Scientist: The target is a cupin domain-containing protein from Burkholderia: MQIVDVLGIAGQIDVRYFNRVVARSGDQVVRMSVMTEPFGWHRHDNADEVFVGIDGTLVLEVLEGDAVACVRLQRGQLATVPRGTVHRTRPEGGRSVNLTVESADASTEWCDGPAT

The starting binder is: NTLQQGPFGLLTPEALAAVKQLMALAEKKLGPDRYVNLEIDYEKNEMKLIVVKKNKEPFLFKFDPETGEAEYVKKLR

Predicted starting complex, target first:
């Protein structure tokens, strides 16, 4: 058993985007993300993805038809993005830290965002 | 050299320097980073950076702890 200091790791990183596996449970992996700019539109056709707010506010954007629905995840809040849902994330207020949980075998299909 | 895991999962100074080297190489090749995924496998002594540009094409970069060098490997599809 190893303790992982997610906020400590986040404090070491002065990069625009940082993602790293920090734990595993069976075939699920826990990743941390630190971001100061949006992460691109994508989907996971074979896995649901849980987002957990850790520091700052993460804006989770999902496509619903031609519209974008926004969910704001503050510290201690979480949401699940169902498989096949096109989504992206961005920080509000300059910087955010979150965890994700998804299958280690999750595939990523990069997508265009909303039509203009 | 061998990548070492810090206490509580913290990056050692050597690992952090390697991350910075990968980031600098990625910025030089691709312009300012948009999205990066850092993967460290301490057992295999490997560090990888996957960089995704606005056009959503992922690019793989690798740091070799034995040589101390970062390199671009390939575009992922």
């Amino acid at each position: 058993m190893q303790i992982v200091d997610v906020l400590g790791i986040a404090g070491q990183i002065d990069v625009r985007y940082f993602n790293r596996v920090v734990a595993r449970s069976g075939d699920q992996v826990v990743r941390m993300s630190v971001m100061t700019e949006p992460f691109g539109w994508h989907r996971h056709d074979n896995a649901d993805e849980v987002f957990v707010g850790i520091d700052g506010t993460l804006v989770l954007e999902v496509l619903e038809g031609d519209a974008v629905a926004c969910v704001r995840l503050q510290r201690g809040q979480l949401a699940t993005v169902p498989r096949g849902t096109v989504h992206r994330t961005r920080p509000e207020g300059g910087r955010s830290v979150n965890l994700t949980v998804e299958s280690a075998d999750a595939s990523t299909e990069w997508c265009d965002g909303p039509a203009t | 050299n061998t990548l070492q895991q810090g206490p509580f999962g913290l990056l050692t100074p050597e690992a952090l320097a390697a991350v910075k080297q990968l980031m600098a190489l990625a910025e030089k090749k691709l312009g300012p980073d948009r999205y990066v995924n850092l993967e460290i496998d301490y057992e295999k002594n490997e560090m990888k950076l996957i960089v995704v540009k606005k056009n959503k094409e992922p690019f793989l970069f690798k740091f070799d702890p034995e040589t101390g060098e970062a390199e671009y490997v390939k575009k992922l599809r």

Colleague: Every structure and binding effect here is computed rather than measured.

Scientist: What does the binder mutation L38Q do?

Colleague: It reduces predicted binding. L38, in the binder's first strand, rests against target F18 and forms a backbone hydrogen bond with target N19. With glutamine, the binder cannot be placed reliably, so a loss of nonpolar contact is only a possible explanation. The starting design remains the baseline.

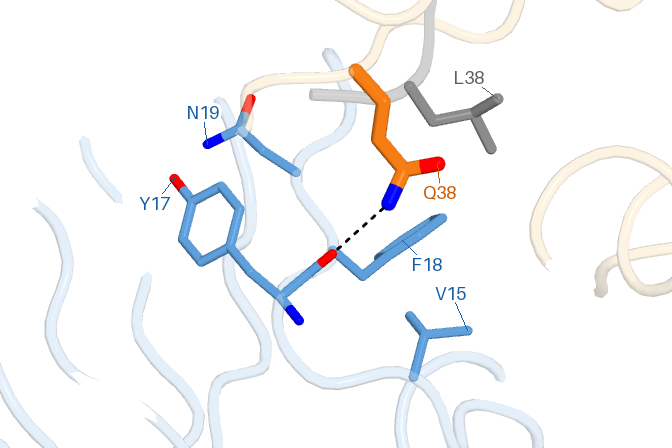
Binder L38Q, with the old side chain gray, the new one orange, and target V15, Y17, F18 and N19 blue. Each close-up shows one of several predicted models, with close polar atoms joined by dashes; a bond that most other predictions lack is treated as absent in the text.

Scientist: What about F8N with P58E?

Colleague: Predicted binding is improved. In the binder's loop, N8 keeps the phenylalanine's contact with target I3 and its backbone bond to target D5. In the third strand, E58 hydrogen-bonds to target W110, where proline had no lasting partner. Binder L11, V36 and R77 also gain contacts with target Q12, Y17 and T108, respectively. Neither mutation can be credited alone, and both enter the baseline.

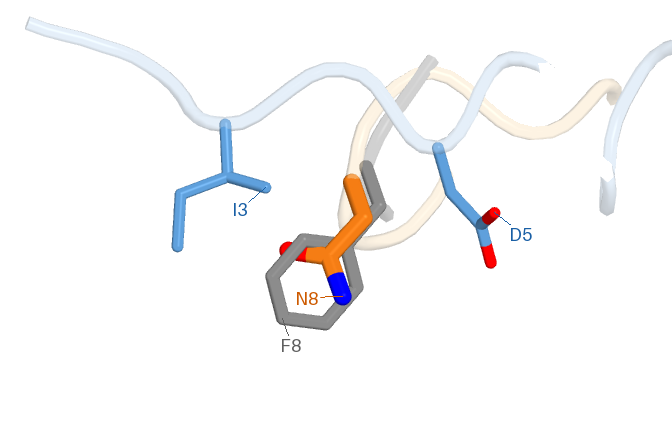
Binder F8N with target I3 and D5.

Scientist: And K56G on that baseline?

Colleague: Predicted binding is essentially unchanged. The third-strand lysine lies against target W110, which glycine hardly reaches, and binder V36 loses its backbone bond to target Y17. Those contacts seem dispensable here. The baseline keeps K56.

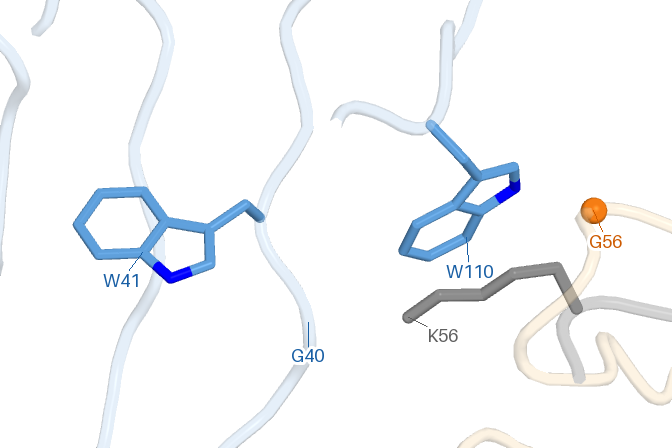
Binder K56G with target G40, W41 and W110.

Scientist: How do D33F and R77A fare together?

Colleague: They reduce predicted binding. Binder loop residue D33 only grazes target R16, and phenylalanine makes fuller contact. But A77, in the fourth strand, lacks arginine's hydrogen bond to the target T108 backbone, and the bond between binder V36 and target Y17 goes too. Either mutation could be responsible, and neither is kept.

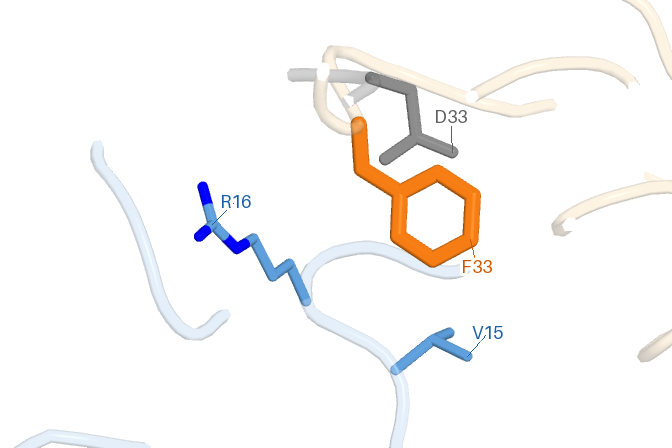
Binder D33F with target V15 and R16.

Scientist: What happens with R34V?

Colleague: This design improves predicted binding and becomes the baseline. The loop arginine only skirts target R16, Y17 and E37, and valine makes no consistent contact. Next door, binder D33 now forms a salt bridge with target R16, though it also approaches the like charge of target E37. Removing a positive charge near the target's arginine may help that bridge form.

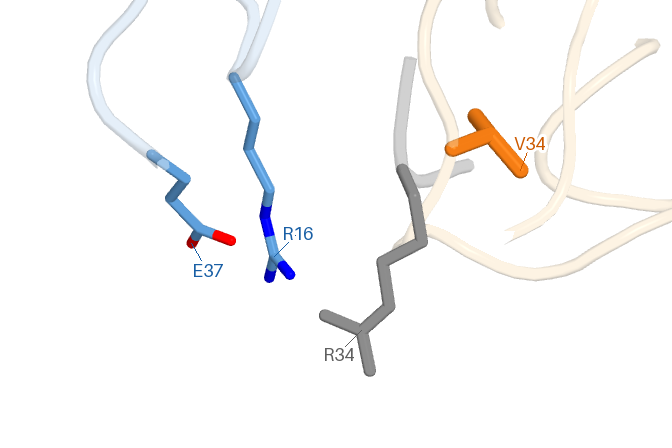
Binder R34V with target R16 and E37.

Scientist: And L38F?

Colleague: Predicted binding stays about the same. Like leucine, phenylalanine meets target F18 and keeps the backbone bond to target N19. Elsewhere, gains and losses may offset each other: binder K20 gains a salt bridge to target D14, for example, while binder D33 loses its own. L38 stays.

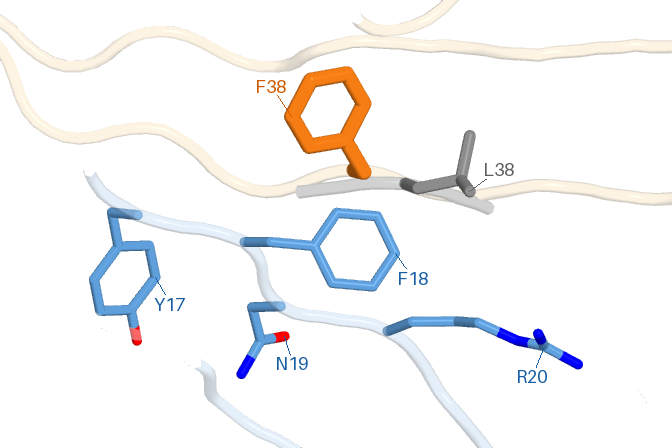
Binder L38F with target Y17, F18, N19 and R20.

Scientist: What comes of Q5H plus L10R?

Colleague: Predicted binding is reduced. Both sit in the binder's N-terminal loop. H5 loses glutamine's hydrogen bond to target Q2. L10 lies against target G8, I9 and Q12, and arginine gives up I9 while forming a salt bridge with target D5. Binder Y35 also loses its bond to target G40. The bridge apparently cannot cover the losses, though the two mutations' effects cannot be separated. Both are dropped.

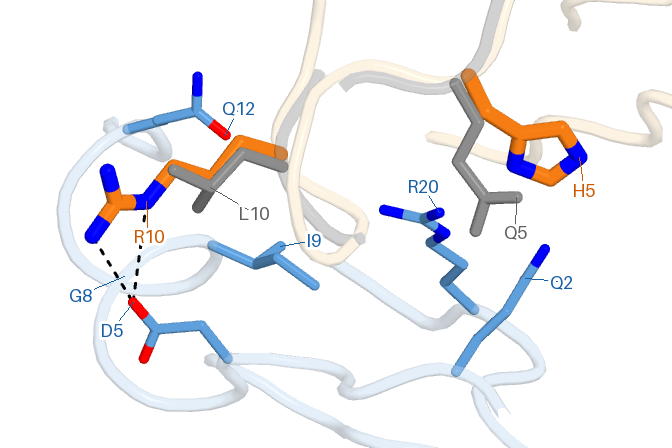
Binder L10R and Q5H with target Q2, D5, G8, I9, Q12 and R20.

Scientist: What about G9L, in the same loop?

Colleague: Predicted binding is greatly reduced, so G9 stays. Glycine only brushes the target, whereas leucine presses against target Q2 and V4 and makes a backbone hydrogen bond to target R20. Other contacts shift both ways, including loss of the binder's D33 salt bridge. That hardly explains so large a drop; perhaps the loop needs glycine's small size or backbone freedom.

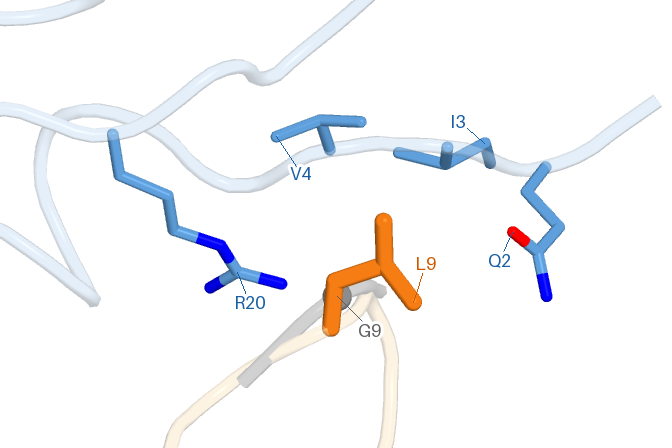
Binder G9L with target Q2, I3, V4 and R20.

Scientist: How does Y35L do?

Colleague: It reduces predicted binding. This first-strand tyrosine sits against target Y17 and F39 and hydrogen-bonds to the backbone of target P38 and G40. Leucine keeps the packing but has no hydroxyl for those bonds, which probably matters. Binder V36 and R77 lose hydrogen bonds as well. The baseline retains Y35.

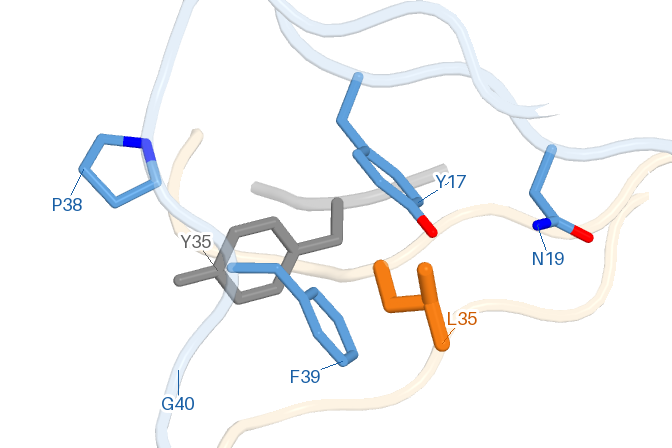
Binder Y35L with target Y17, N19, P38, F39 and G40.

Scientist: And L11F together with P32R?

Colleague: There is little change in predicted binding. In the binder's loop, F11 keeps leucine's packing and backbone bond with target Q12 and also reaches target I13 and R20. In another loop, binder R32 puts a positive charge beside target R16, which proline scarcely met. A gain and a repulsion may cancel, but neither is isolated. The baseline stands.

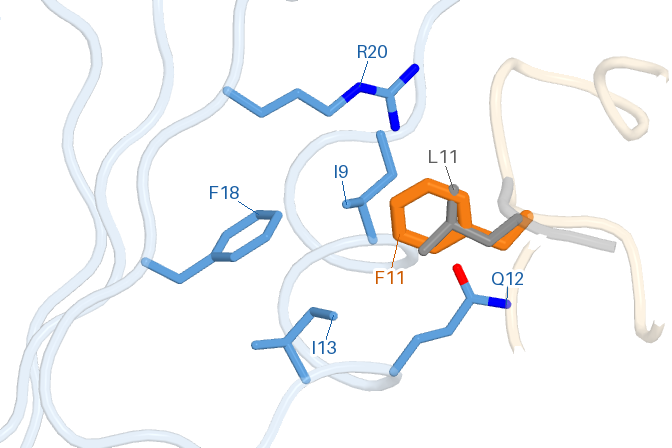
Binder L11F with target I9, Q12, I13, F18 and R20.

Scientist: What if L11Y is paired with L38Q?

Colleague: Predicted binding is about level with the baseline. Binder Y11 keeps the contacts with target Q12, leans on target I13 and R20, and hydrogen-bonds to the latter. Binder Q38 preserves leucine's contacts with target F18 and N19 and also touches R20. Since L38Q alone was unfavorable, tyrosine may compensate, although the baseline has changed since then. Neither mutation is carried forward.

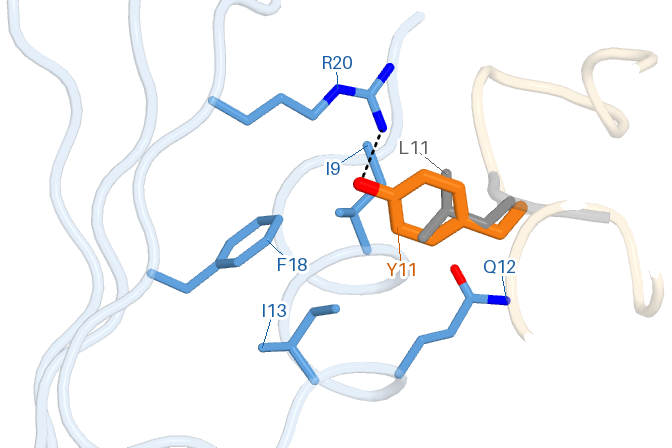
Binder L11Y with target I9, Q12, I13, F18 and R20.

Scientist: What does L10A do?

Colleague: Predicted binding is reduced. Leucine covers G8, I9 and Q12 on a target helix, while alanine only just reaches the last two. That patch seems to favor a larger nonpolar side chain, which also fits the design containing L10R. L10 stays.

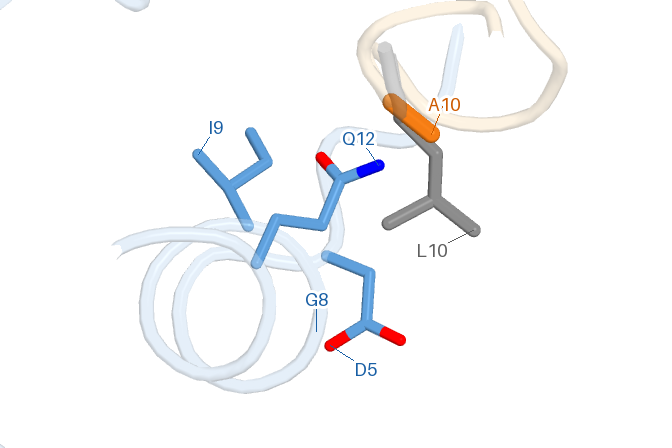
Binder L10A with target D5, G8, I9 and Q12.

Scientist: And G6L?

Colleague: The mutation reduces predicted binding and is left out. Either residue at this loop position has only marginal contact with target Q2. However, binder N8 and L11 lose their packing against target I3 and Q12, and binder D33 loses its salt bridge. The effect may be indirect, through the loop's shape.

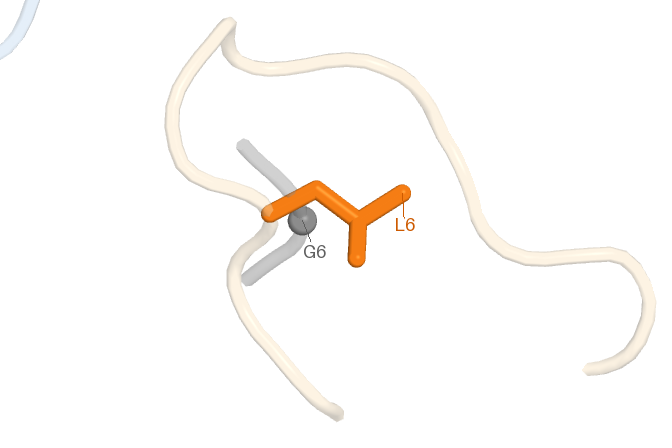
Binder G6L, with no target residue close enough to be drawn.

Scientist: How about V19F?

Colleague: Predicted binding is greatly improved. Valine, in the binder's first helix, has no stable contact with the target. Phenylalanine reaches target V15 and F18, while binder M23 gives up its contact with F18. The larger ring probably covers nonpolar surface that valine is too short to reach. This design becomes the baseline.

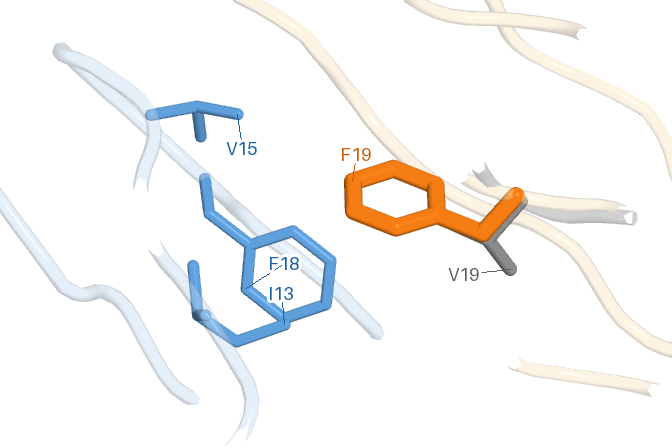
Binder V19F with target I13, V15 and F18.

Scientist: What do M23V and K56G do together?

Colleague: They improve predicted binding, and both join the baseline. In the binder's helix, V23 touches target V15 as methionine did, while binder G56 largely lets go of target W110. Binder F19 shifts from target V15 to I13, binder P32 settles against target R16, and the binder's G9 backbone bonds to target R20. K56G alone was neutral on an earlier baseline, so M23V is the likelier contributor, perhaps by making room for the neighboring ring.

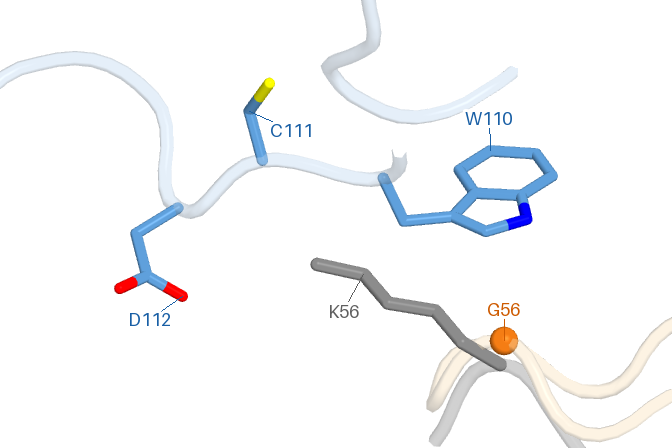
Binder K56G with target W110, C111 and D112.

Scientist: And R77K?

Colleague: It leaves predicted binding roughly unchanged. Arginine hydrogen-bonds to the backbone of target T108, whereas lysine keeps the charge but makes only glancing contact. That bond therefore seems inessential. The baseline keeps R77.

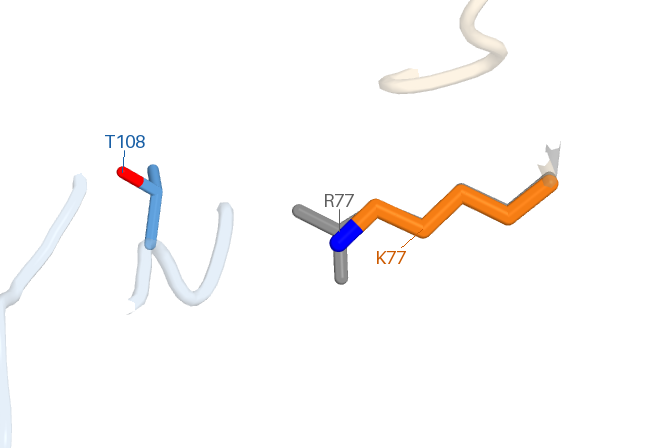
Binder R77K with target T108.

Scientist: Which design is best overall?

Colleague: The one carrying F8N, V19F, M23V, R34V, K56G and P58E. Its predicted binding is greatly improved over the start, and its interface is modelled with confidence. Its sequence is: NTLQQGPNGLLTPEALAAFKQLVALAEKKLGPDVYVNLEIDYEKNEMKLIVVKKNGEEFLFKFDPETGEAEYVKKLR

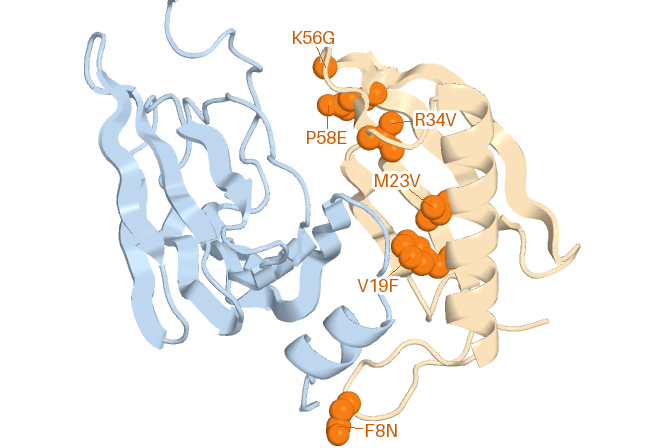
The whole final complex, with the target pale blue, the binder pale orange and side chains that differ from the start as orange spheres.

Scientist: So what does this target want from a binder?

Colleague: The predictions favor nonpolar cover for target I13, V15 and F18: an aromatic ring at binder position 19, probably a compact residue at 23, and leucine or phenylalanine at 38. Alongside, binder V36 and L38 pair through their backbones with the target strand at Y17 and N19. Binder position 35 favors tyrosine, which both packs and hydrogen-bonds to the target's backbone.

In the binder's N-terminal loop, the predictions favor leucine at 10 against the target helix, with backbone bonds from positions 8, 9 and 11 to target D5, R20 and Q12. Near target R16, they favor aspartate at binder position 33 beside an uncharged residue at 34. Binder positions 56 and 77 look more tolerant, accepting glycine and lysine, respectively.

The binder changes to avoid are leucine in place of G6 or G9, alanine at 10, leucine at 35, and L38Q on its own. Extra contact is no guarantee of improved predicted binding: added bulk helps at position 19, where it reaches a nonpolar patch, and hurts at those two loop glycines.